User: The target is citrate lyase acyl carrier protein: MKIVKESLAGTFESSDLLVKVAPADGKLTVVINSEVIKQFGHQIKQVVNDTLKELGVQEGTIIVDDKGALDCVIRARVQSAVLRATDGQQIEWEKL

The starting nanobody, numbered sequentially like the target, is: QVQLQESGGGLVQPGSSLRLSCAASGFTFRDYSMHWVRQAPGKGPEWVSIIVGGSGLTNYATSVKGRFSISRDNPSKTLYLQMNSLRPEDSAVYYCARTDEEFIGPGEGYVEVDYRGQGTQVTVSS

This is the structural model for those sequences.
């Protein structure tokens, strides 16, 4: 998938996260801020990166502001933000 | 030959505003993510804000969100930090910093940057 516009998903609420995405040609940048970064930073990074890989995202900026979300919530918010940032592009089912 | 020079610090009263500048040279400024980091006396460094190269997206430490605004002017190779509603706990030396790698963990007390300037002192006191 290609990020072609800005979007966001999620909330500021406890046990949730805010995900913001924007286009960036030729570069994938992931910025993670989390209230639990010291204990779970690597797990959060892994879930975010795995989700982006499954969606086929190779370019863009992804900013994550986590307030202790479960892995499944992190995945869902990243998916929603990316899908909203595409111009009706079809999901590649064999990659999901 | 990467050089970063901060300026614009000073002594101000609580509730005041102040704008910091950072002049950059020796690299392709627009391609790099830029940060502000601060250090108060007797404390470790505290990450303040990022502006991502390319996209221009921003993020902030919880302690300054809603009060501080990071921006950049790529043609003049200048990074800015607009600080509003200043509090005594914002008193610190402020550094601008560069990274060329993915930034993970801005809420930690440690920020891995490849270059920083010499800093500008901000003192908020009544």
């Amino acid at each position: 998938m290609k990020i072609v516009k800005e979007s966001l998903a999620g909330t500021f609420e406890s046990s949730d996260l805010l995900v913001k995405v924007a286009p960036a040609d030729g570069k994938l940048t992931v910025v993670i801020n989390s209230e639990v970064i010291k204990q779970f930073g690597h797990q959060i990074k892994q879930v975010v990166n795995d989700t982006l890989k499954e969606l086929g995202v190779q370019e863009g900026t992804i900013i994550v502001d986590d307030k202790g979300a479960l892995d499944c919530v992190i995945r869902a918010r990243v998916q929603s933000a990316v899908l909203r940032a595409t111009d009706g592009q079809q999901i590649e089912w064999e990659k999901l | 030959q990467v050089q970063l020079q901060e300026s614009g610090g000073g002594l101000v009263q609580p509730g005041s505003s102040l704008r910091l500048s950072c002049a950059a040279s020796g690299f392709t400024f627009r391609d790099y993510s830029m940060h502000w980091v601060r250090q108060a006396p007797g404390k470790g460094p505290e990450w303040v804000s990022i502006i991502v190269g390319g996209s221009g997206l921003t993020n902030y430490a919880t302690s300054v969100k809603g009060r501080f605004s990071i921006s950049r002017d790529n043609p003049s190779k200048t990074l800015y930090l607009q600080m509003n509603s200043l509090r005594p706990e914002d008193s610190a030396v402020y550094y601008c910093a560069r990274t060329d790698e993915e930034f993970i963990g801005p809420g930690e007390g440690y920020v891995e940057v490849d270059y920083r300037g010499q800093g500008t002192q901000v003192t908020v006191s009544s």

All structures and binding outcomes here are computed, not measured.

Is the P106→L mutant worse at binding than the starting design?

Model: No, it is predicted to bind far better. In the binder's CDR3, P106 rests against target N33. Leucine keeps that contact and adds backbone hydrogen bonds with target I32 and S34. Binder E102 and I104 also gain backbone bonds with target V30, and framework W47 meets target N33. Proline lacks an amide hydrogen and restricts the backbone, so replacing it may help this loop pair with the target strand. This becomes the working design.

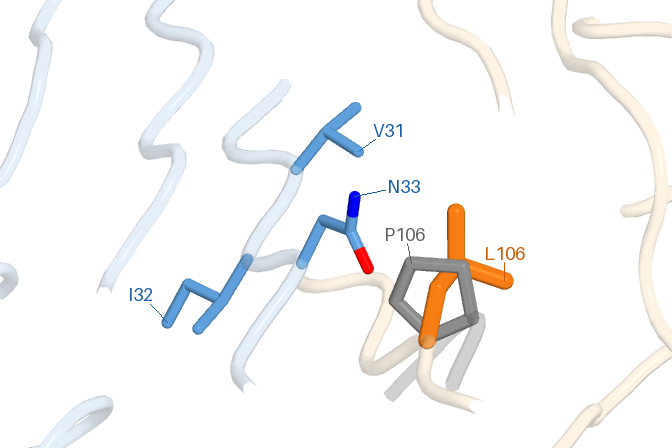
P106→L beside target V31, I32 and N33, with the old side chain gray, the new one orange and target residues blue. Each close-up shows one of several predicted models, with close polar atoms joined by dashes; the discussion ignores those that don't recur across predictions.

User: Does V52→I make the nanobody bind better?

Model: No, predicted binding is worse. V52 in CDR2 sits against target T29 and T61. Isoleucine keeps both and reaches target V31, as does binder L106. The added contacts don't explain the decline, though the larger side chain may fit awkwardly against these strands.

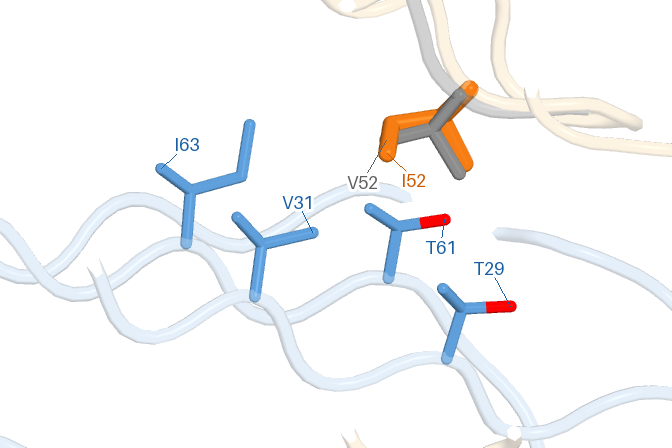
V52→I with target T29, V31, T61 and I63.

User: Could I50→Y boost affinity?

Model: No, it is expected to reduce it. Either CDR2 residue contacts target V31. With tyrosine, binder E101 and F103 gain contacts, but W47 loses target N33, and N59 loses target I63 and D65. Binder E108 also approaches the like-charged target E35. The bulky ring may shift the interface unfavorably.

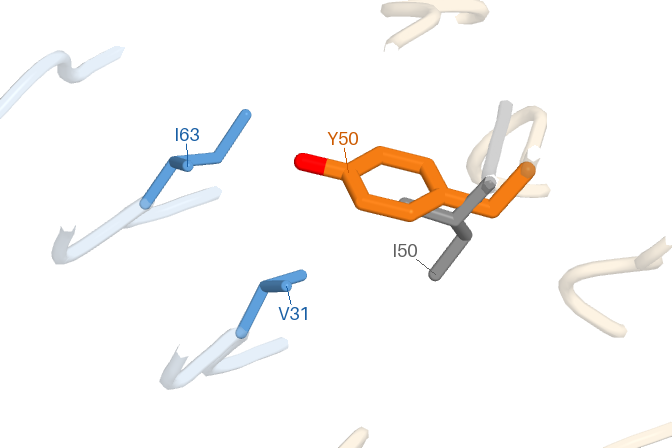
I50→Y with target V31 and I63.

User: In your view, does V52→R make the binder stick better?

Model: No, it makes predicted binding far worse. Valine lies against target T29 and T61, whereas the arginine mutant has no reliable placement. A long, charged side chain plausibly cannot fit there, but there are no dependable contacts to confirm that.

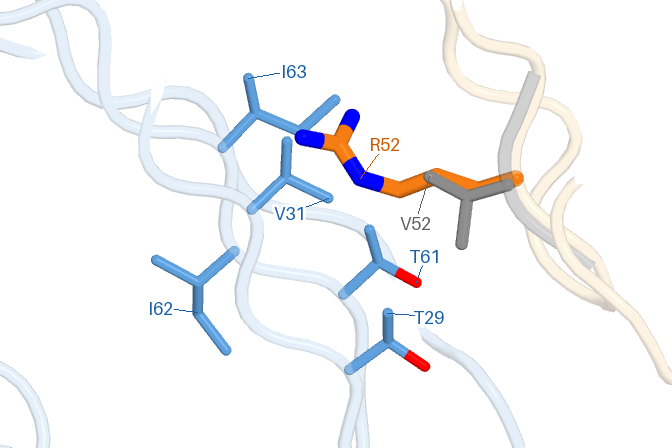
V52→R laid onto the earlier design's pose, with target T29, V31, T61, I62 and I63.

User: Is V52→T worse than the working design?

Model: Yes, it is predicted to be worse. Threonine keeps the contact with target T61 but loses T29. It resembles valine in shape, with a hydroxyl replacing a methyl, which suggests that nonpolar character matters here as well as size.

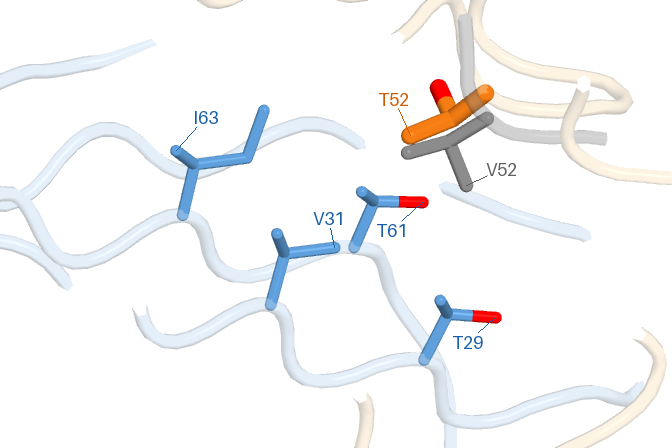
V52→T with target T29, V31, T61 and I63.

User: Quick question: does E108→T improve binding?

Model: No, computed binding stays about the same. Both glutamate and threonine at this CDR3 position only graze target K38, so the negative charge seems to contribute little. The working design keeps E108.

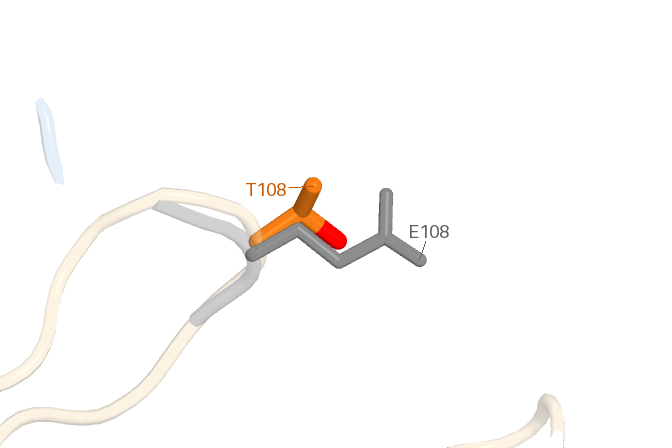
E108→T, with no target residue close enough to be drawn.

User: Could L106→K strengthen binding?

Model: No, it is predicted to weaken it sharply. Leucine touches target N33 and makes backbone bonds with I32 and S34, while the lysine mutant yields no trustworthy arrangement. Lysine offers the same backbone groups, so simply avoiding proline appears insufficient. Its charge may be poorly tolerated here.

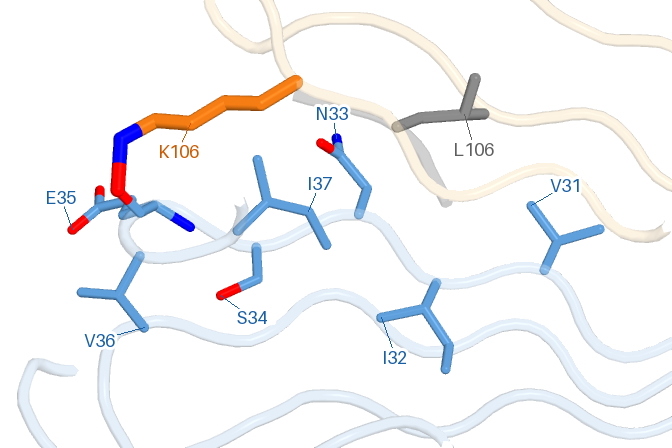
L106→K with the target stretch from V31 to I37.

User: Would you expect V52→L to stick better?

Model: No, modelled binding gets worse. Leucine keeps target T61 but trades T29 for I63. Although binder L106 gains target V31, binder D31 and S55 lose hydrogen bonds to target K27 and T61, and binder L57 leaves target A22. The longer side chain seems to disturb neighboring contacts, so valine stays.

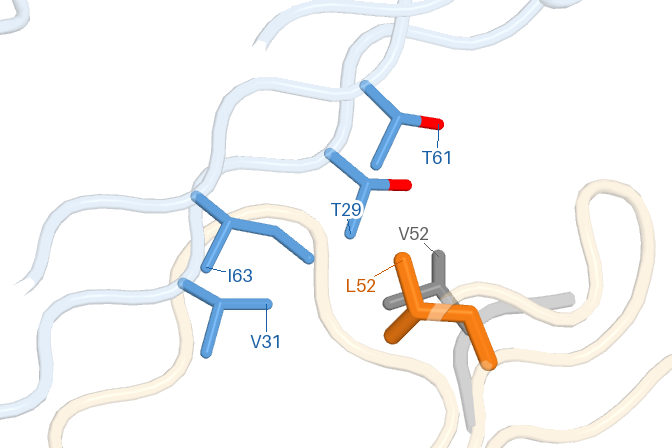
V52→L with target T29, V31, T61 and I63.

User: Is the L106→N mutant a weaker binder than the working design?

Model: Yes, far weaker in the prediction. Asparagine only brushes target N33, S34 and I37, without leucine's backbone bonds. Binder E102 loses its bond with target V30, W47 leaves target N33, and F103 trades target N49 for I32. As with lysine, a polar side chain seems unable to keep this loop seated.

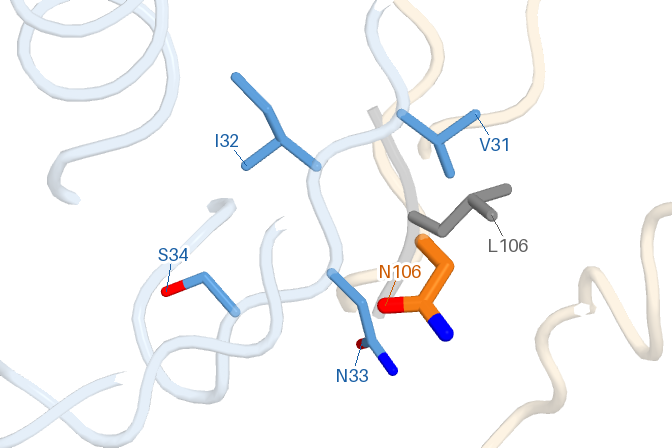
L106→N with target V31, I32, N33 and S34.

User: Does E102→V improve binding?

Model: No, predicted binding is about the same. Both residues at this CDR3 position lie against target L28 and share a backbone hydrogen bond with target V30. That bond needs no particular side chain, which may explain why the charge is dispensable.

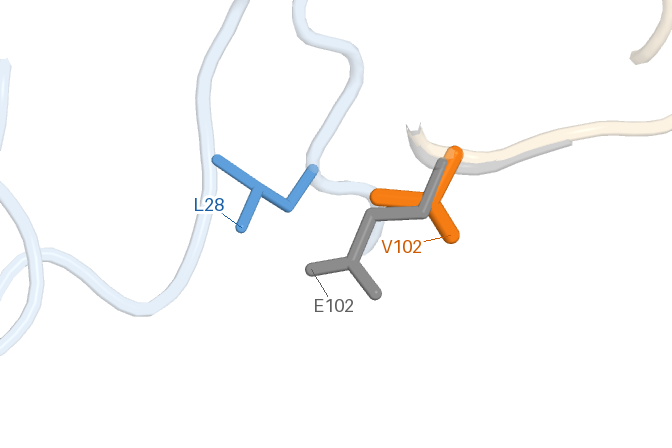
E102→V with target L28.

User: Could E102→N raise affinity?

Model: No, it is expected to stay level. Asparagine gives up the contact with target L28 but keeps the backbone bond with V30, again suggesting that the main chain matters most here. The working design retains E102.

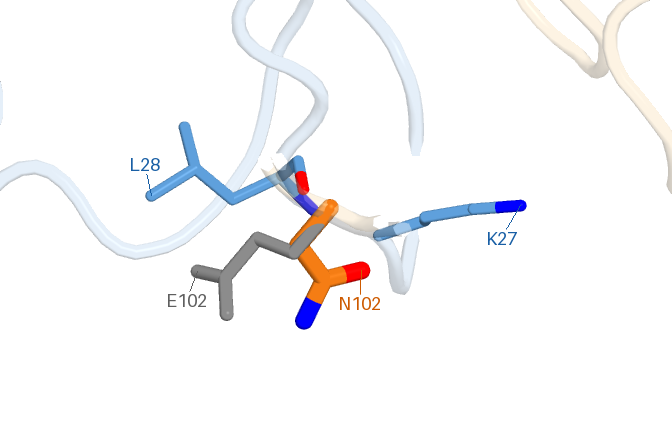
E102→N with target K27 and L28.

User: What about F103→W: does it make the binder stick better?

Model: Yes, it improves predicted binding. F103 in CDR3 touches target V30 on the strand and N49 on the helix. Tryptophan keeps both and adds target I32, K45 and V48, while binder L106 picks up target V31. The larger ring probably fills the mostly nonpolar space between strand and helix more completely. W103 joins L106 in the working design.

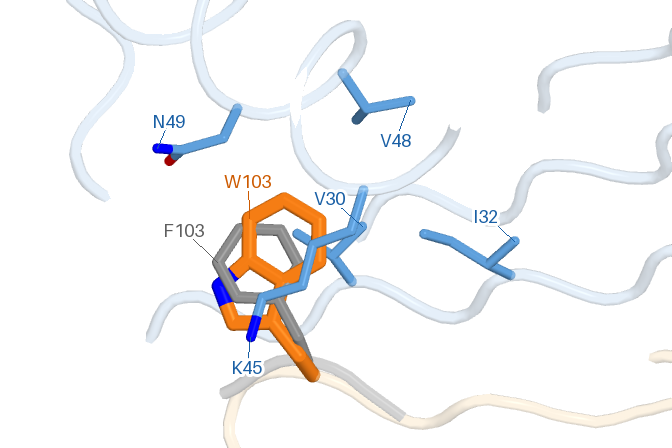
F103→W with target V30, I32, K45, V48 and N49.

User: Is L57→W worse than this working design?

Model: Yes, it is predicted to be far worse. L57 in CDR2 nestles among target K20, V21, A22, T61 and I63, of which tryptophan retains only K20 and I63. Binder W47 loses target N33, and N59 loses target I63 and D65. New contacts, including a salt bridge from binder E101 to target K27, don't compensate. The ring is probably too large for this patch of sheet.

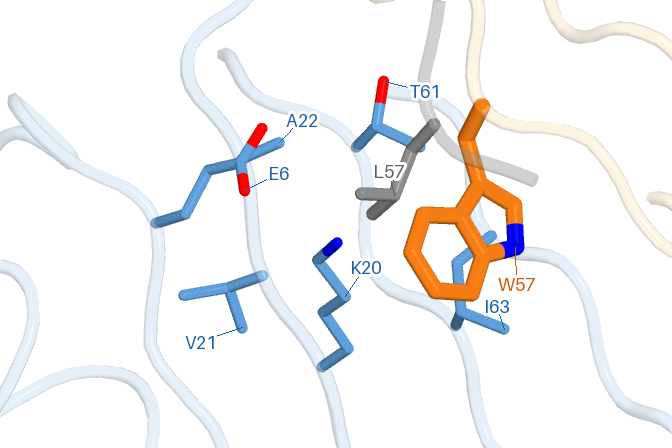
L57→W with target E6, K20, V21, A22, T61 and I63.

User: Does G105→L make it bind better?

Model: Yes, computed binding rises greatly. G105 in CDR3 hardly reaches target I32 and I37. Leucine settles against I37 and G41 on the target's helix. Elsewhere, binder S55 gains packing against target T61, and L106 loses target V31. Because target G41 has no side chain, it plausibly leaves a hollow that leucine can fill. L105 is carried forward.

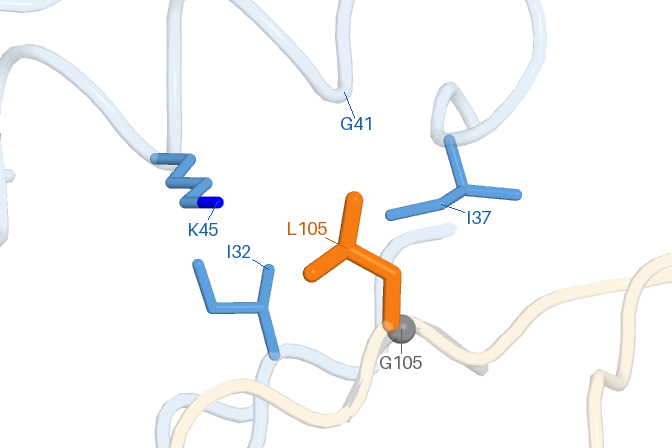
G105→L with target I32, I37, G41 and K45.

User: Could S33→G in the binder boost affinity?

Model: No, a large drop is predicted. This CDR1 serine only skims target T29, and glycine makes no consistent target contact. So small a loss doesn't explain the result. Glycine might loosen the loop or remove support within the nanobody.

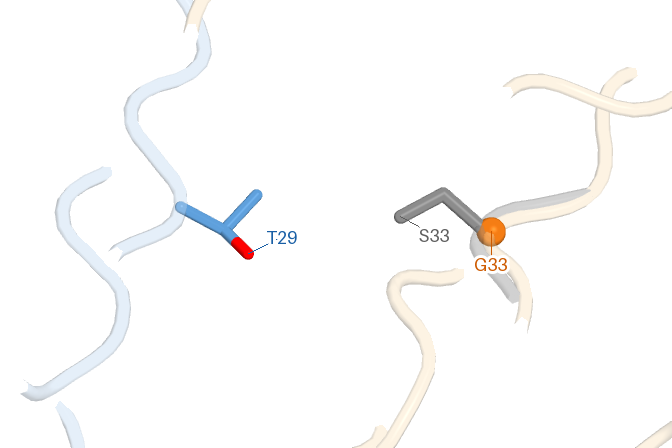
S33→G with target T29.

User: In your view, does W103→I give a tighter hold?

Model: No, predicted binding is worse. Isoleucine keeps target V30, K45 and N49 but misses I32 and V48. Binder L105 trades target G41 for I32 and K45, L57 leaves target V21, and framework K65 loses its salt bridge to target D65. The smaller side chain probably underfills the space between strand and helix.

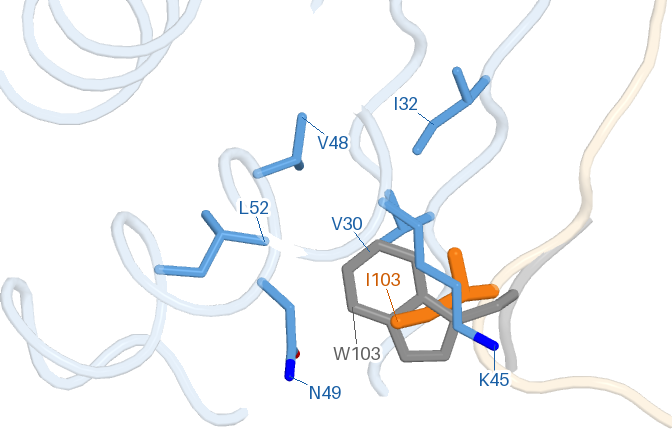
W103→I with target V30, I32, K45, V48, N49 and L52.

User: Is the reversal L106→P worse than the working design?

Model: No, their predicted binding is comparable. Proline rests on target V31, giving up N33 and the backbone bonds with I32 and S34. The backbone of binder Y60 gains a hydrogen bond to target N33, while W47 loses that residue and Y110 leaves target I37 and K38.

These contacts don't explain the tie, given leucine's earlier advantage. Perhaps W103 and L105 now anchor the loop well enough to tolerate proline, though neither is tested separately in that role. The working design keeps L106.

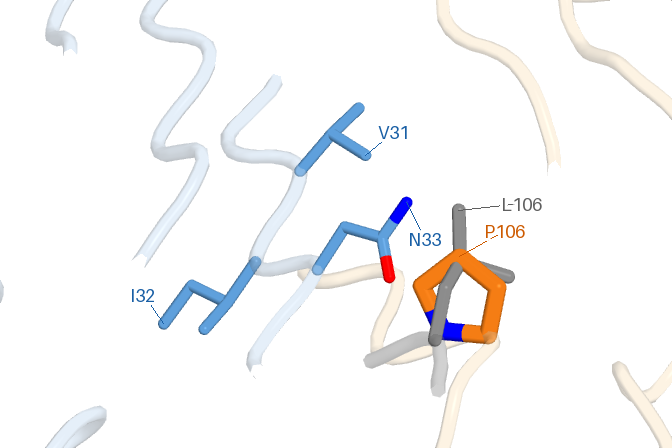
L106→P with target V31, I32 and N33.

User: Does W103→V improve binding?

Model: No, modelled binding is far worse. Valine holds only target V30 and K45, losing I32, V48 and N49. Binder L105 gains target I32, but S55 and E102 lose packing against target T61 and L28, and the salt bridge from binder K65 to target D65 disappears. Alongside phenylalanine and isoleucine, this suggests that the site rewards bulk and reach as well as hydrophobicity.

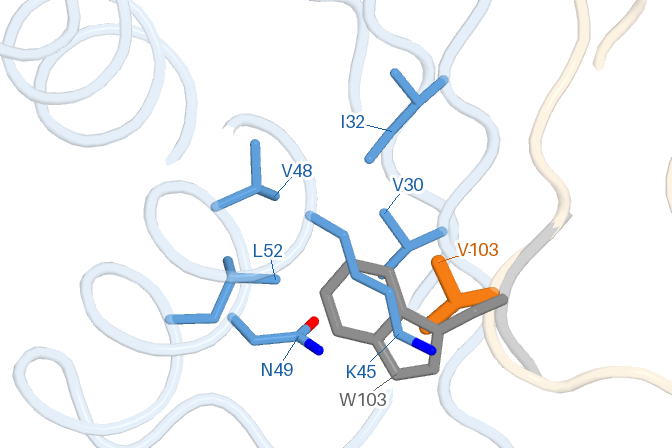
W103→V with target V30, I32, K45, V48, N49 and L52.

User: Which design comes out best overall?

Model: The one carrying F103→W + G105→L + P106→L. It is predicted to bind far better than the start, and its interface is modelled with confidence.

Its sequence is: QVQLQESGGGLVQPGSSLRLSCAASGFTFRDYSMHWVRQAPGKGPEWVSIIVGGSGLTNYATSVKGRFSISRDNPSKTLYLQMNSLRPEDSAVYYCARTDEEWILLGEGYVEVDYRGQGTQVTVSS

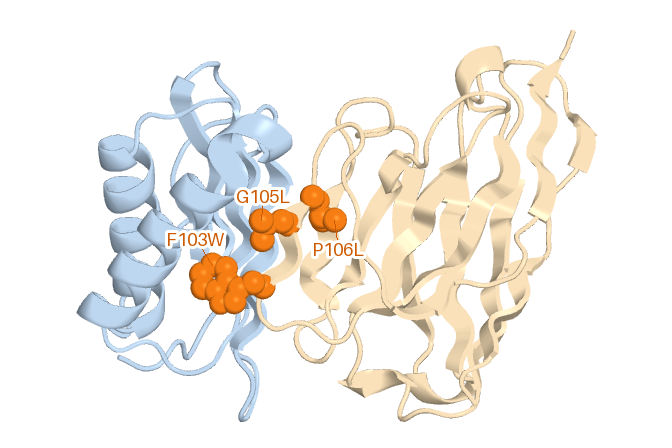
The whole final complex, with the target pale blue, the binder pale orange and the side chains that differ from the start as orange spheres.

User: What does this target want from a binder?

Model: The predictions favor a CDR3 that pairs with the target strand, with binder positions 102, 104 and 106 making backbone bonds along target V30, I32 and S34. They favor a large aromatic at 103, best met by tryptophan between strand and helix, and leucine at 105 against target I37 and G41. Leucine suits 106, although proline is comparable once W103 and L105 are present. Positions 102 and 108 tolerate the changes tried.

In CDR2, they favor modest aliphatic side chains: I50 on target V31, V52 on target T29 and T61, and L57 across target K20 to A22, T61 and I63. Polar contacts surround these, joining binder D31 to target K27, S55 to target T61, and both N59 and K65 to target D65.

The predictions argue against large rings at binder 50 or 57, larger or more polar replacements for V52, lysine or asparagine at 106, smaller side chains at 103, and glycine at 33.